The target is an Acinetobacter protein containing a DUF4265 domain. Its binding site combines a largely hydrophobic set of strands with a loop rich in acidic residues. The binder is a nanobody, numbered sequentially rather than by an antibody scheme. All structures and binding outcomes here are predicted, not measured.

Target sequence: MNTSHSVVIKNDVDQEDMKLLTSFIFDTPESDILIFNIYDDVNLDENLLFCMVSLLKGDVFCELFFTNTPNTSPDIFLSKLKKWTLDNEIIFYVSDFNSECDDGCFHRIENGNVTREYLSMDGDDNCFFN

Starting nanobody: EVKLVESGGGLVQPGGSLRLSCAASGFRVGNLLMGWYRQTPGKQRDLVADISGLGSTNYGDSVKGRFTISRDNTKNTVYLQMNSLKPEDTAVYYCAALVPGLLERDYWGQGTQVTVSS

The predicted pose of the binder on its target:
């Protein structure tokens, strides 16, 4: 059984960066990871970890949506992201999985630190975190 | 640009069969959860069937065993085979492509009318 996870990335990243990040999060060789978007002509193979990329507008660059992953708890997922930001100048946003926080609450992760921010969107689907 | 076009609806007698088609452009049907929904006037759209990128299927209780969803990636098309049709299957049938994540952007076709009547 696998669960789905997602992360919003503020910074511009390329496909190799996405693959390295995904490999680190799930302890999965890069050769077993498929990075794709809805337009790509790819063959989804049950033996691969899927990372679907959606480009975002506003204060953020993209969302990675992970499926067919190894079982990974929300706590481990968050811990991996925190560790990544210690070695890389990058900002992540992740929905608060077990929070007593109200709707729209996200963890903002930067330089190993986790703070709380809220998502808002305007009428043109621009995403802003505050 | 994402576009979905349904076809294959019509008038059919109870016990009959129809096959609906959903031709997609602007994305690959194998990359998303694809579904068929139906709606009668004044009600919300109900799930009829969906199919995942890996080919897993799910059906609404009232159609299970009678309807089959399938996908042809080469033609970028999703199908709904409807057998043993009943008057309560009368509805507008919509194809949907469901994009997960922060901007849960669902794409819908225009719908095709299915009428089951003697």
């Amino acid at each position: 059984m696998n669960t789905s996870h997602s992360v919003v990335i503020k910074n511009d990243v390329d496909q190799e960066d996405m693959k390295l990040l995904t490999s680190f999060i799930f302890d999965t060789p890069e050769s077993d990871i498929l990075i794709f978007n809805i337009y790509d002509d790819v063959n989804l193979d049950e033996n691969l970890l899927f990372c679907m990329v959606s480009l975002l507008k506003g204060d953020v660059f993209c969302e990675l949506f992970f499926t067919n992953t190894p079982n990974t708890s929300p706590d481990i997922f968050l811990s991996k992201l925190k560790k990544w930001t210690l070695d890389n100048e990058i900002i992540f946003y992740v929905s608060d999985f077990n929070s007593e926080c109200d709707d729209g609450c996200f963890h903002r992760i930067e330089n190993g630190n986790v703070t709380r921010e809220y998502l808002s969107m305007d009428g043109d689907d621009n995403c802003f975190f505050n | 640009e994402v576009k979905l076009v349904e076809s294959g609806g019509g008038l059919v007698q109870p016990g009959g069969s129809l096959r609906l088609s959903c031709a997609a452009s602007g994305f690959r049907v194998g990359n998303l959860l694809m579904g068929w929904y139906r709606q009668t006037p004044g009600k919300q759209r109900d799930l009829v069937a969906d199919i995942s990128g890996l080919g897993s299927t799910n059906y609404g209780d009232s159609v299970k065993g009678r309807f089959t969803i399938s996908r042809d990636n080469t033609k970028n098309t999703v199908y709904l085979q409807m057998n043993s049709l009943k008057p309560e299957d009368t509805a507008v049938y919509y194809c949907a492509a469901l994009v997960p994540g922060l901007l849960e952007r669902d794409y819908w076709g225009q719908g095709t009318q299915v009428t089951v009547s003697s």

At the start, the binder's CDR1 lies against the target loop around Ile38, CDR2 meets target Leu44, Glu46 and Phe50, and CDR3 crosses the strands from target Met52 to Asp125. Each variant is made from the best design so far, called the parent.

## Variant 1

N31W+G53V+G101K+L102Y gives a large predicted loss. In the parent, binder Asn31 hydrogen-bonds to the backbone of target Asn37, Ile38 and Asp40, while binder Leu102 rests against target Phe106 and Leu119. The variant cannot be placed on the target with confidence. All four changes add bulk, so crowding is plausible, but none can be singled out.

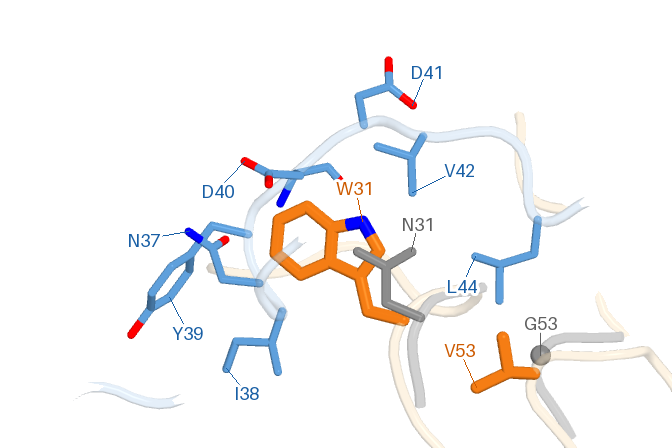
N31W and G53V laid onto the parent's pose near target residues 37 to 42 and Leu44, with old side chains gray, new ones orange and the target blue. Dashes in these pictures mark polar contacts in a single prediction; only those that persist from model to model count as bonds in the text.

## Variant 2

With G101E, the nanobody is less likely to bind, by the model. Binder Gly101 grazes target Glu63 and Phe65, and the glutamate makes similarly faint contact with target Ser54 and Glu63. Placing one carboxylate near another probably costs more than is recovered by a new contact between binder Leu102 and target Leu56.

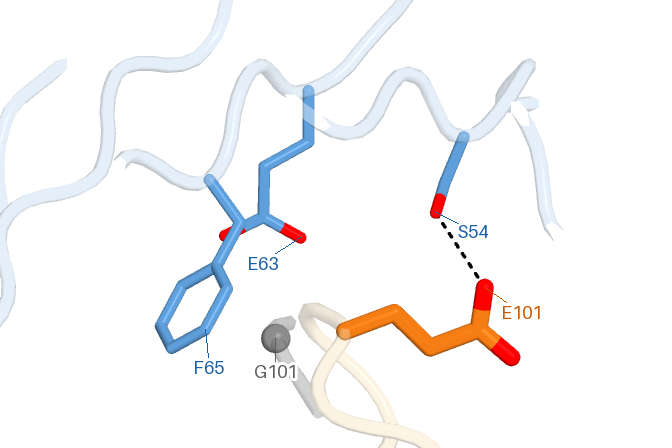
G101E beside target Ser54, Glu63 and Phe65.

## Variant 3

G55D brings a predicted gain and is carried forward. Neither glycine nor aspartate at this CDR2 position holds a steady contact with the target, so the contacts do not explain the improvement.

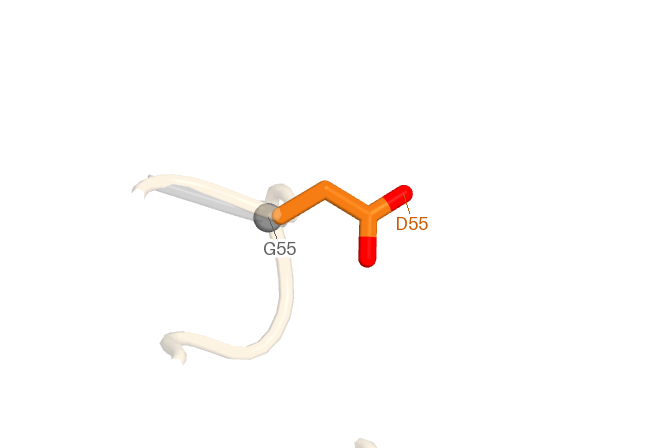
G55D, with no target residue near enough to draw.

## Variant 4

L33R+L54I+V99H+D106Y is a predicted gain, and all four changes enter the parent. In CDR3, Val99 only brushes target Met52, whereas His99 lies against target Ile38 and hydrogen-bonds to target Ser54. In CDR2, Ile54 keeps the leucine's contacts with target Leu44, Glu46 and Phe50, though not Asp45. Binder Leu103 also picks up target Asp125, while binder positions 33 and 106 have no steady partner before or after. The histidine is a plausible contributor, but this variant does not isolate it.

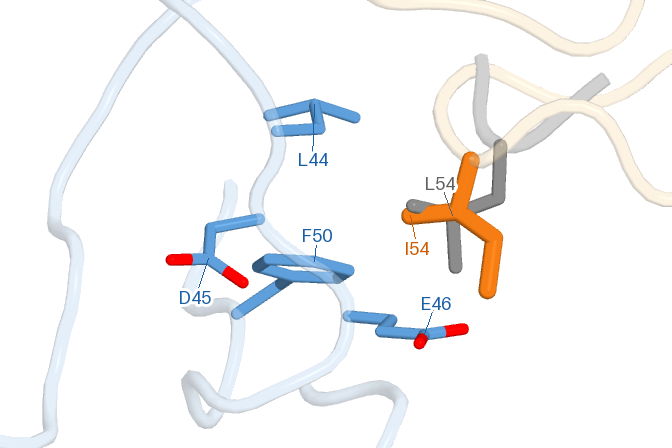
L54I among target Leu44, Asp45, Glu46 and Phe50.

## Variant 5

The model finds L98Y more likely to bind, and this variant becomes the parent. Position 98 lies in CDR3, but neither side chain makes lasting contact with the target. Any benefit may be indirect, perhaps through the shape of the loop.

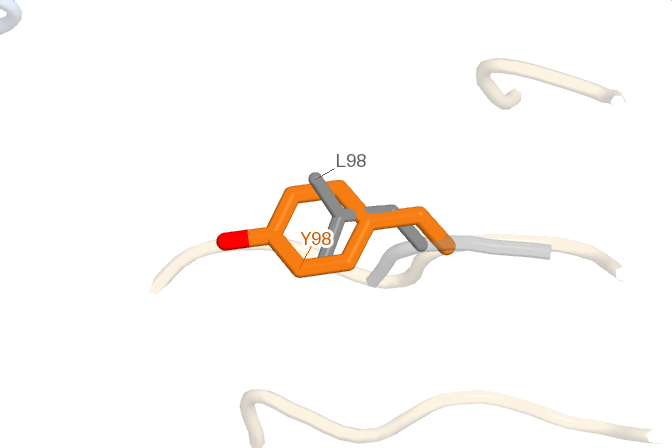
L98Y, with no target residue within drawing range.

## Variant 6

H99V, a return to the starting residue, produces a predicted loss. Binder His99 reaches target Ile38, whereas valine finds no steady partner. Farther along CDR3, Leu102 loses target Leu56 and Leu103 gains target Met121. The reversal shows that position 99 matters in this parent, probably because valine is too short to reach across the gap.

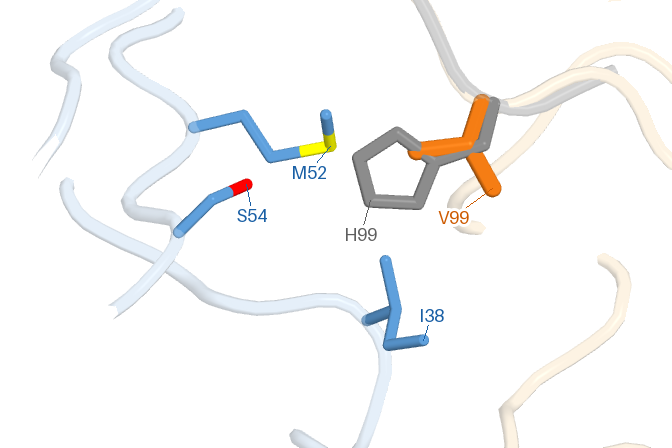
H99V near target Ile38, Met52 and Ser54.

## Variant 7

I54E leaves the nanobody much less likely to bind, by the model. Binder Ile54 sits against target Leu44, Glu46 and Phe50, and glutamate keeps none of these contacts. A carboxylate is presumably unwelcome between two hydrophobic side chains and another acid. Some contacts form elsewhere, but others go, including the hydrogen bond from binder Asn31 to target Asn37 and the packing of binder Leu32 against target Ile38.

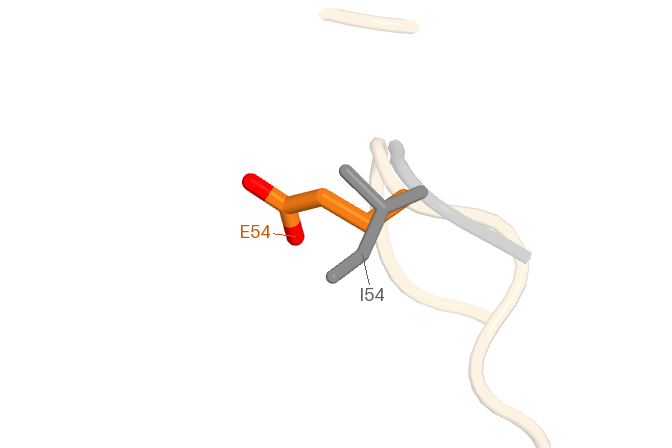
I54E, with the parent laid onto the variant's pose and no target residue close enough to draw.

## Variant 8

A large predicted loss follows N31S+G101D+L102Y+L103F, and the model settles on no reliable pose. The changes shorten the binder's hydrogen-bonding Asn31, put an acid near target Glu63, and enlarge both CDR3 leucines that cover target Leu56. Any of these could contribute, and their effects cannot be separated.

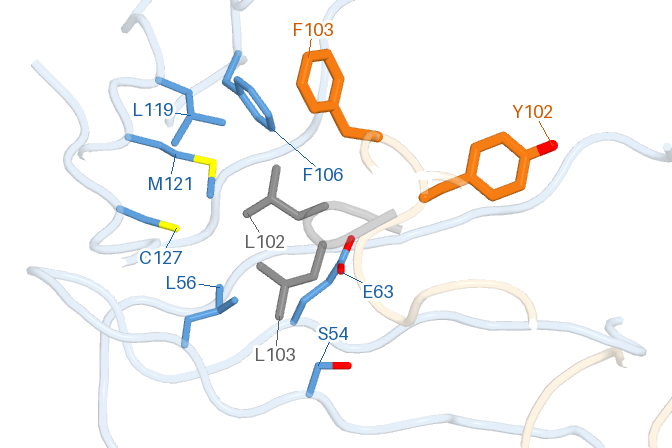
L102Y and L103F laid onto the parent's pose, among target residues including Leu56, Glu63, Phe106, Leu119 and Met121.

## Variant 9

I54G is a predicted loss. Without a side chain, this CDR2 position only skims target Leu44 and Phe50 and no longer meets target Glu46. The penalty is smaller than with glutamate, which suggests that leaving this patch uncovered costs less than offering it a negative charge.

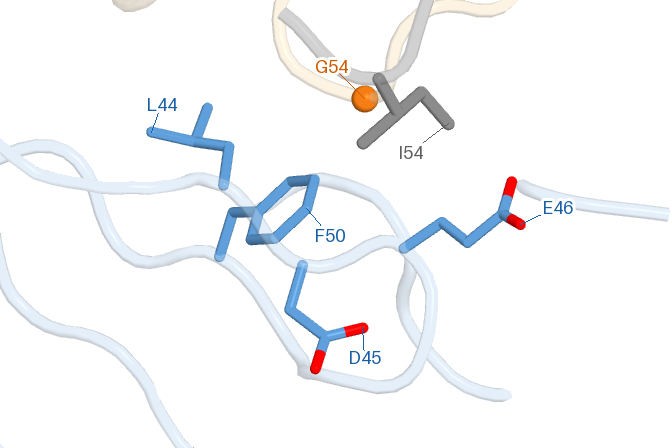
I54G facing target Leu44, Asp45, Glu46 and Phe50.

## Variant 10

By the model, N31Y+L102V+L103D+R105N is much less likely to bind. No dependable pose emerges, so only the parent's contacts offer clues. The binder gives up the amide of Asn31, the two leucines on target Leu56, and the charge with which Arg105 forms a salt bridge to target Asp125. The share of each is unknown.

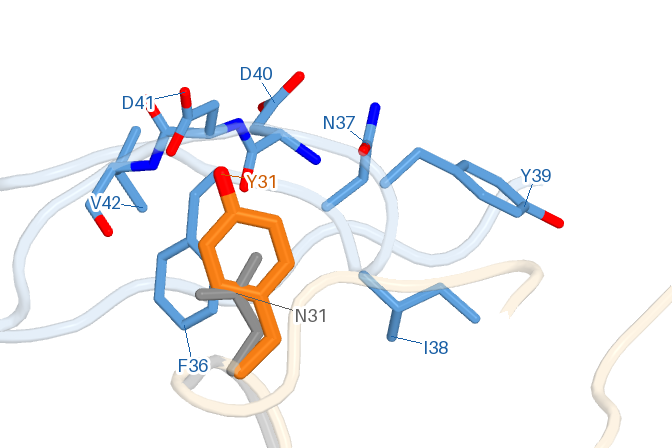
N31Y laid onto the parent's pose, beside the target stretch from Phe36 to Val42.

## Variant 11

N31F alone causes a large predicted loss. The phenylalanine keeps contact with target Phe36 and Ile38 and adds Val42 and Leu44, but its ring cannot replace the asparagine's hydrogen bonds to the target backbone. Binder Arg28 also loses its backbone hydrogen bond to target Ile38, and binder Ile54 loses target Leu44. This part of the target loop appears to need a small polar partner, for which extra hydrophobic contact is no substitute.

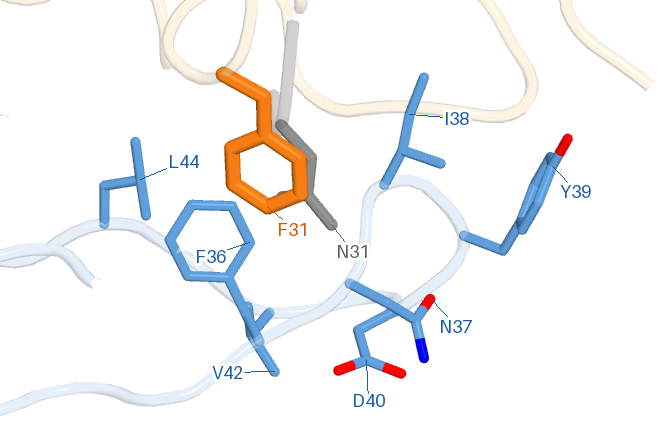
N31F against target residues 36 to 40, Val42 and Leu44.

## Variant 12

For F27Y+L32I+G101Y+L102Y, the result is a large predicted loss. In the parent, binder Phe27 and Leu32 both meet target Ile38, and binder Leu102 lies on target Leu56 and Leu119. The variant's pose is too uncertain to interpret. Two new aromatic rings side by side in CDR3 may not fit, although the CDR1 changes cannot be excluded as causes.

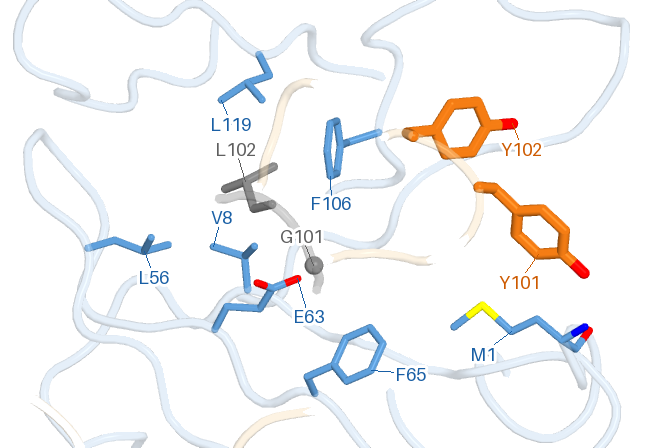
L102Y and G101Y laid onto the parent's pose, near target residues including Leu56, Glu63, Phe65, Phe106 and Leu119.

## Variant 13

H99L leaves predicted binding about level, and the parent keeps histidine. Leucine makes only light contact with target Ile38 and Met52, yet serves about as well. Since valine does worse, binder position 99 may depend more on side-chain length or shape than on the histidine's ability to hydrogen-bond.

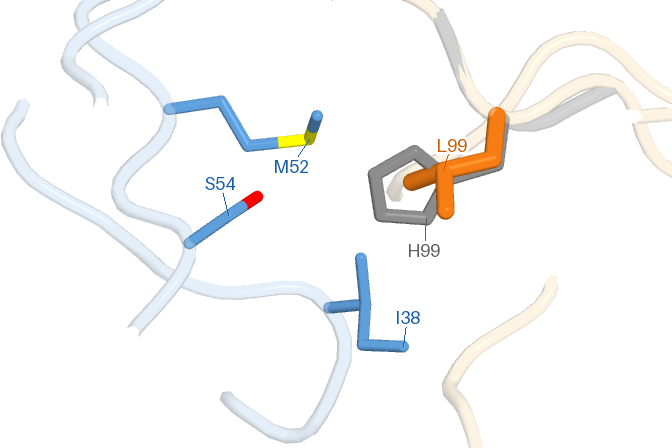
H99L beside target Ile38, Met52 and Ser54.

## Variant 14

R28K makes no appreciable difference to the prediction and is not adopted. In CDR1, lysine preserves the backbone hydrogen bond with target Ile38 and the contact with target Tyr39, and also reaches target Asp41. A bond between two backbones needs no particular side-chain group, which probably lets one long, basic residue replace another.

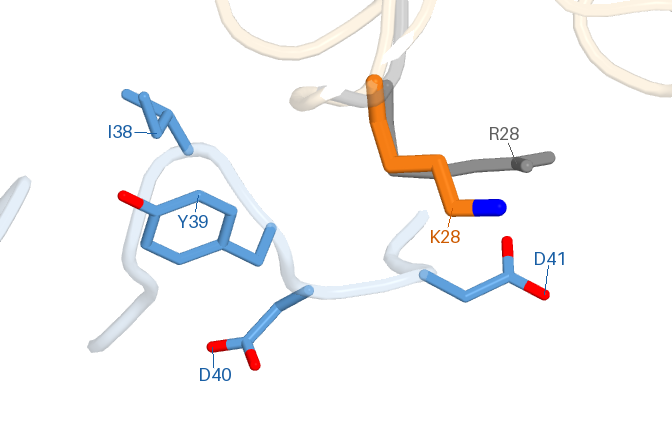
R28K alongside target Ile38, Tyr39, Asp40 and Asp41.

## Variant 15

With P100W, the model finds binding much less likely. Both proline and tryptophan at this CDR3 position rest on target Met52 and Phe65, so the contacts alone do not explain the loss. Proline restricts the backbone, and its compact ring may hold the loop in a shape that tryptophan cannot.

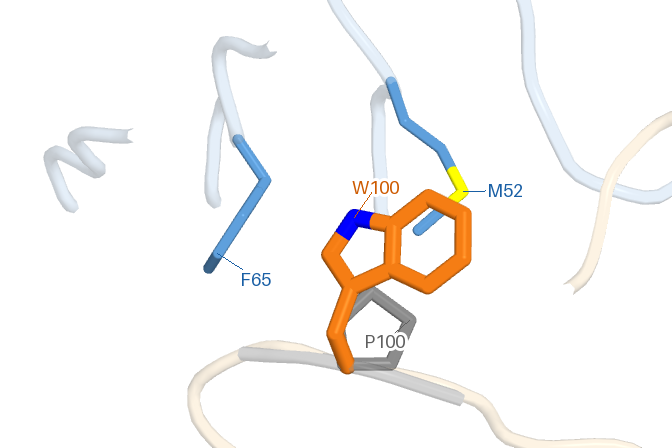
P100W against target Met52 and Phe65.

## Variant 16

R33L+I54L+P100Y+G101R gives a large predicted loss. Binder Tyr100 keeps target Phe65 but loses Met52. Binder Arg101 reaches target Met121 and forms a salt bridge with target Asp125, while binder Arg105 loses its own bridge to that residue and both CDR3 leucines leave target Leu56. Binder Leu54 adds target Asp45, and binder position 33 still has no steady partner. The new salt bridge thus seems to be an exchange within a disturbed CDR3, with no single change shown to be responsible.

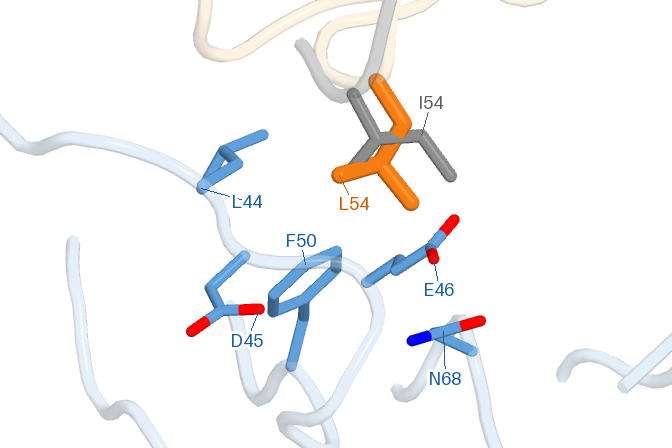
I54L among target Leu44, Asp45, Glu46, Phe50 and Asn68.

## Variant 17

P100V results in a large predicted loss. Where proline sits against target Met52 and Phe65, valine only grazes target Ser4 and Phe65. Its neighbours shift too: binder His99 takes up target Met52 and Phe65, and binder Leu102 leaves target Leu56 and Leu119 while gaining a backbone hydrogen bond to target Ser6. Since both a small and a large hydrophobic replacement fare poorly, proline's backbone geometry is probably what matters.

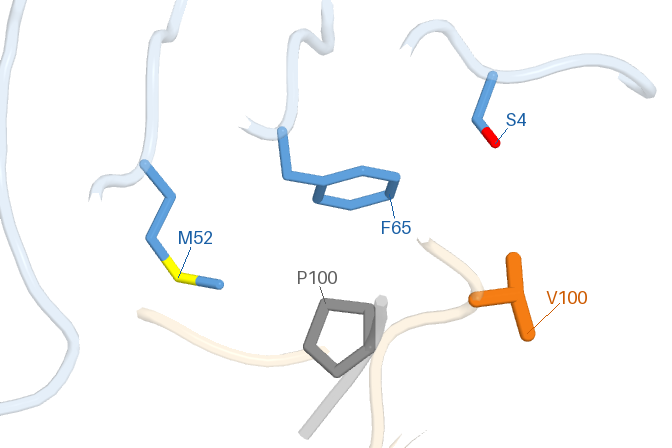
P100V near target Ser4, Met52 and Phe65.

## Variant 18

R33L+I54L+S56N+G101R is much less likely to bind, according to the model. Binder positions 33 and 56 have no stable target contact before or after, binder Leu54 adds target Asp45, and binder Arg101 merely brushes target Glu63. Binder His99 gains a hydrogen bond to target Ser54. These contacts do not account for the loss. Removing the flexibility of Gly101 is one possible cause, as every variant that replaces it does worse.

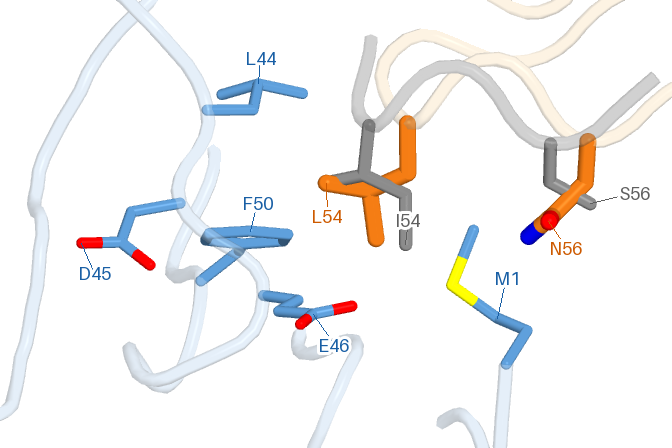
I54L and S56N near target Met1, Leu44, Asp45, Glu46 and Phe50.

## The resulting design

The best design is variant 5, which carries L33R+L54I+G55D+L98Y+V99H+D106Y and represents a large predicted gain over the start, with a confidently modelled interface.

Final sequence: EVKLVESGGGLVQPGGSLRLSCAASGFRVGNLRMGWYRQTPGKQRDLVADISGIDSTNYGDSVKGRFTISRDNTKNTVYLQMNSLKPEDTAVYYCAAYHPGLLERYYWGQGTQVTVSS

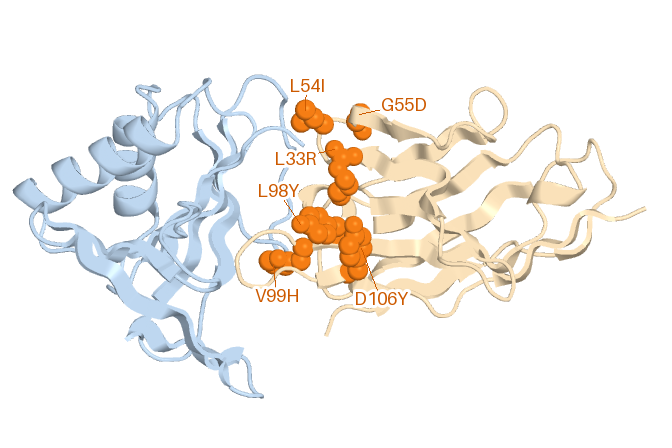
The whole final complex, with the target pale blue, the binder pale orange and side chains that differ from the start as orange spheres.

Against the target's acidic loop, the predictions favor backbone hydrogen bonds surrounded by hydrophobic packing. Binder Asn31 supplies the small polar side chain, position 28 adds a backbone bond with either arginine or lysine, and binder Phe27 and Leu32 meet target Ile38. Binder position 99 does better with histidine or leucine than with valine. Binder position 54 suits an aliphatic side chain that covers target Leu44 and Phe50.

Across the strands, the predictions favor keeping the binder's Pro100 on target Met52 and Phe65, followed by Gly101. The best design also retains binder Leu102 and Leu103 on target Leu56, and binder Arg105 paired with target Asp125, although none of these three is tested alone. Binder Asp55 and Tyr98 bring predicted gains without steady target contact. The changes to avoid, by the model, are an aromatic ring at binder position 31, an acid at 54 or 101, removal of the side chain at 54, and replacement of the proline at 100.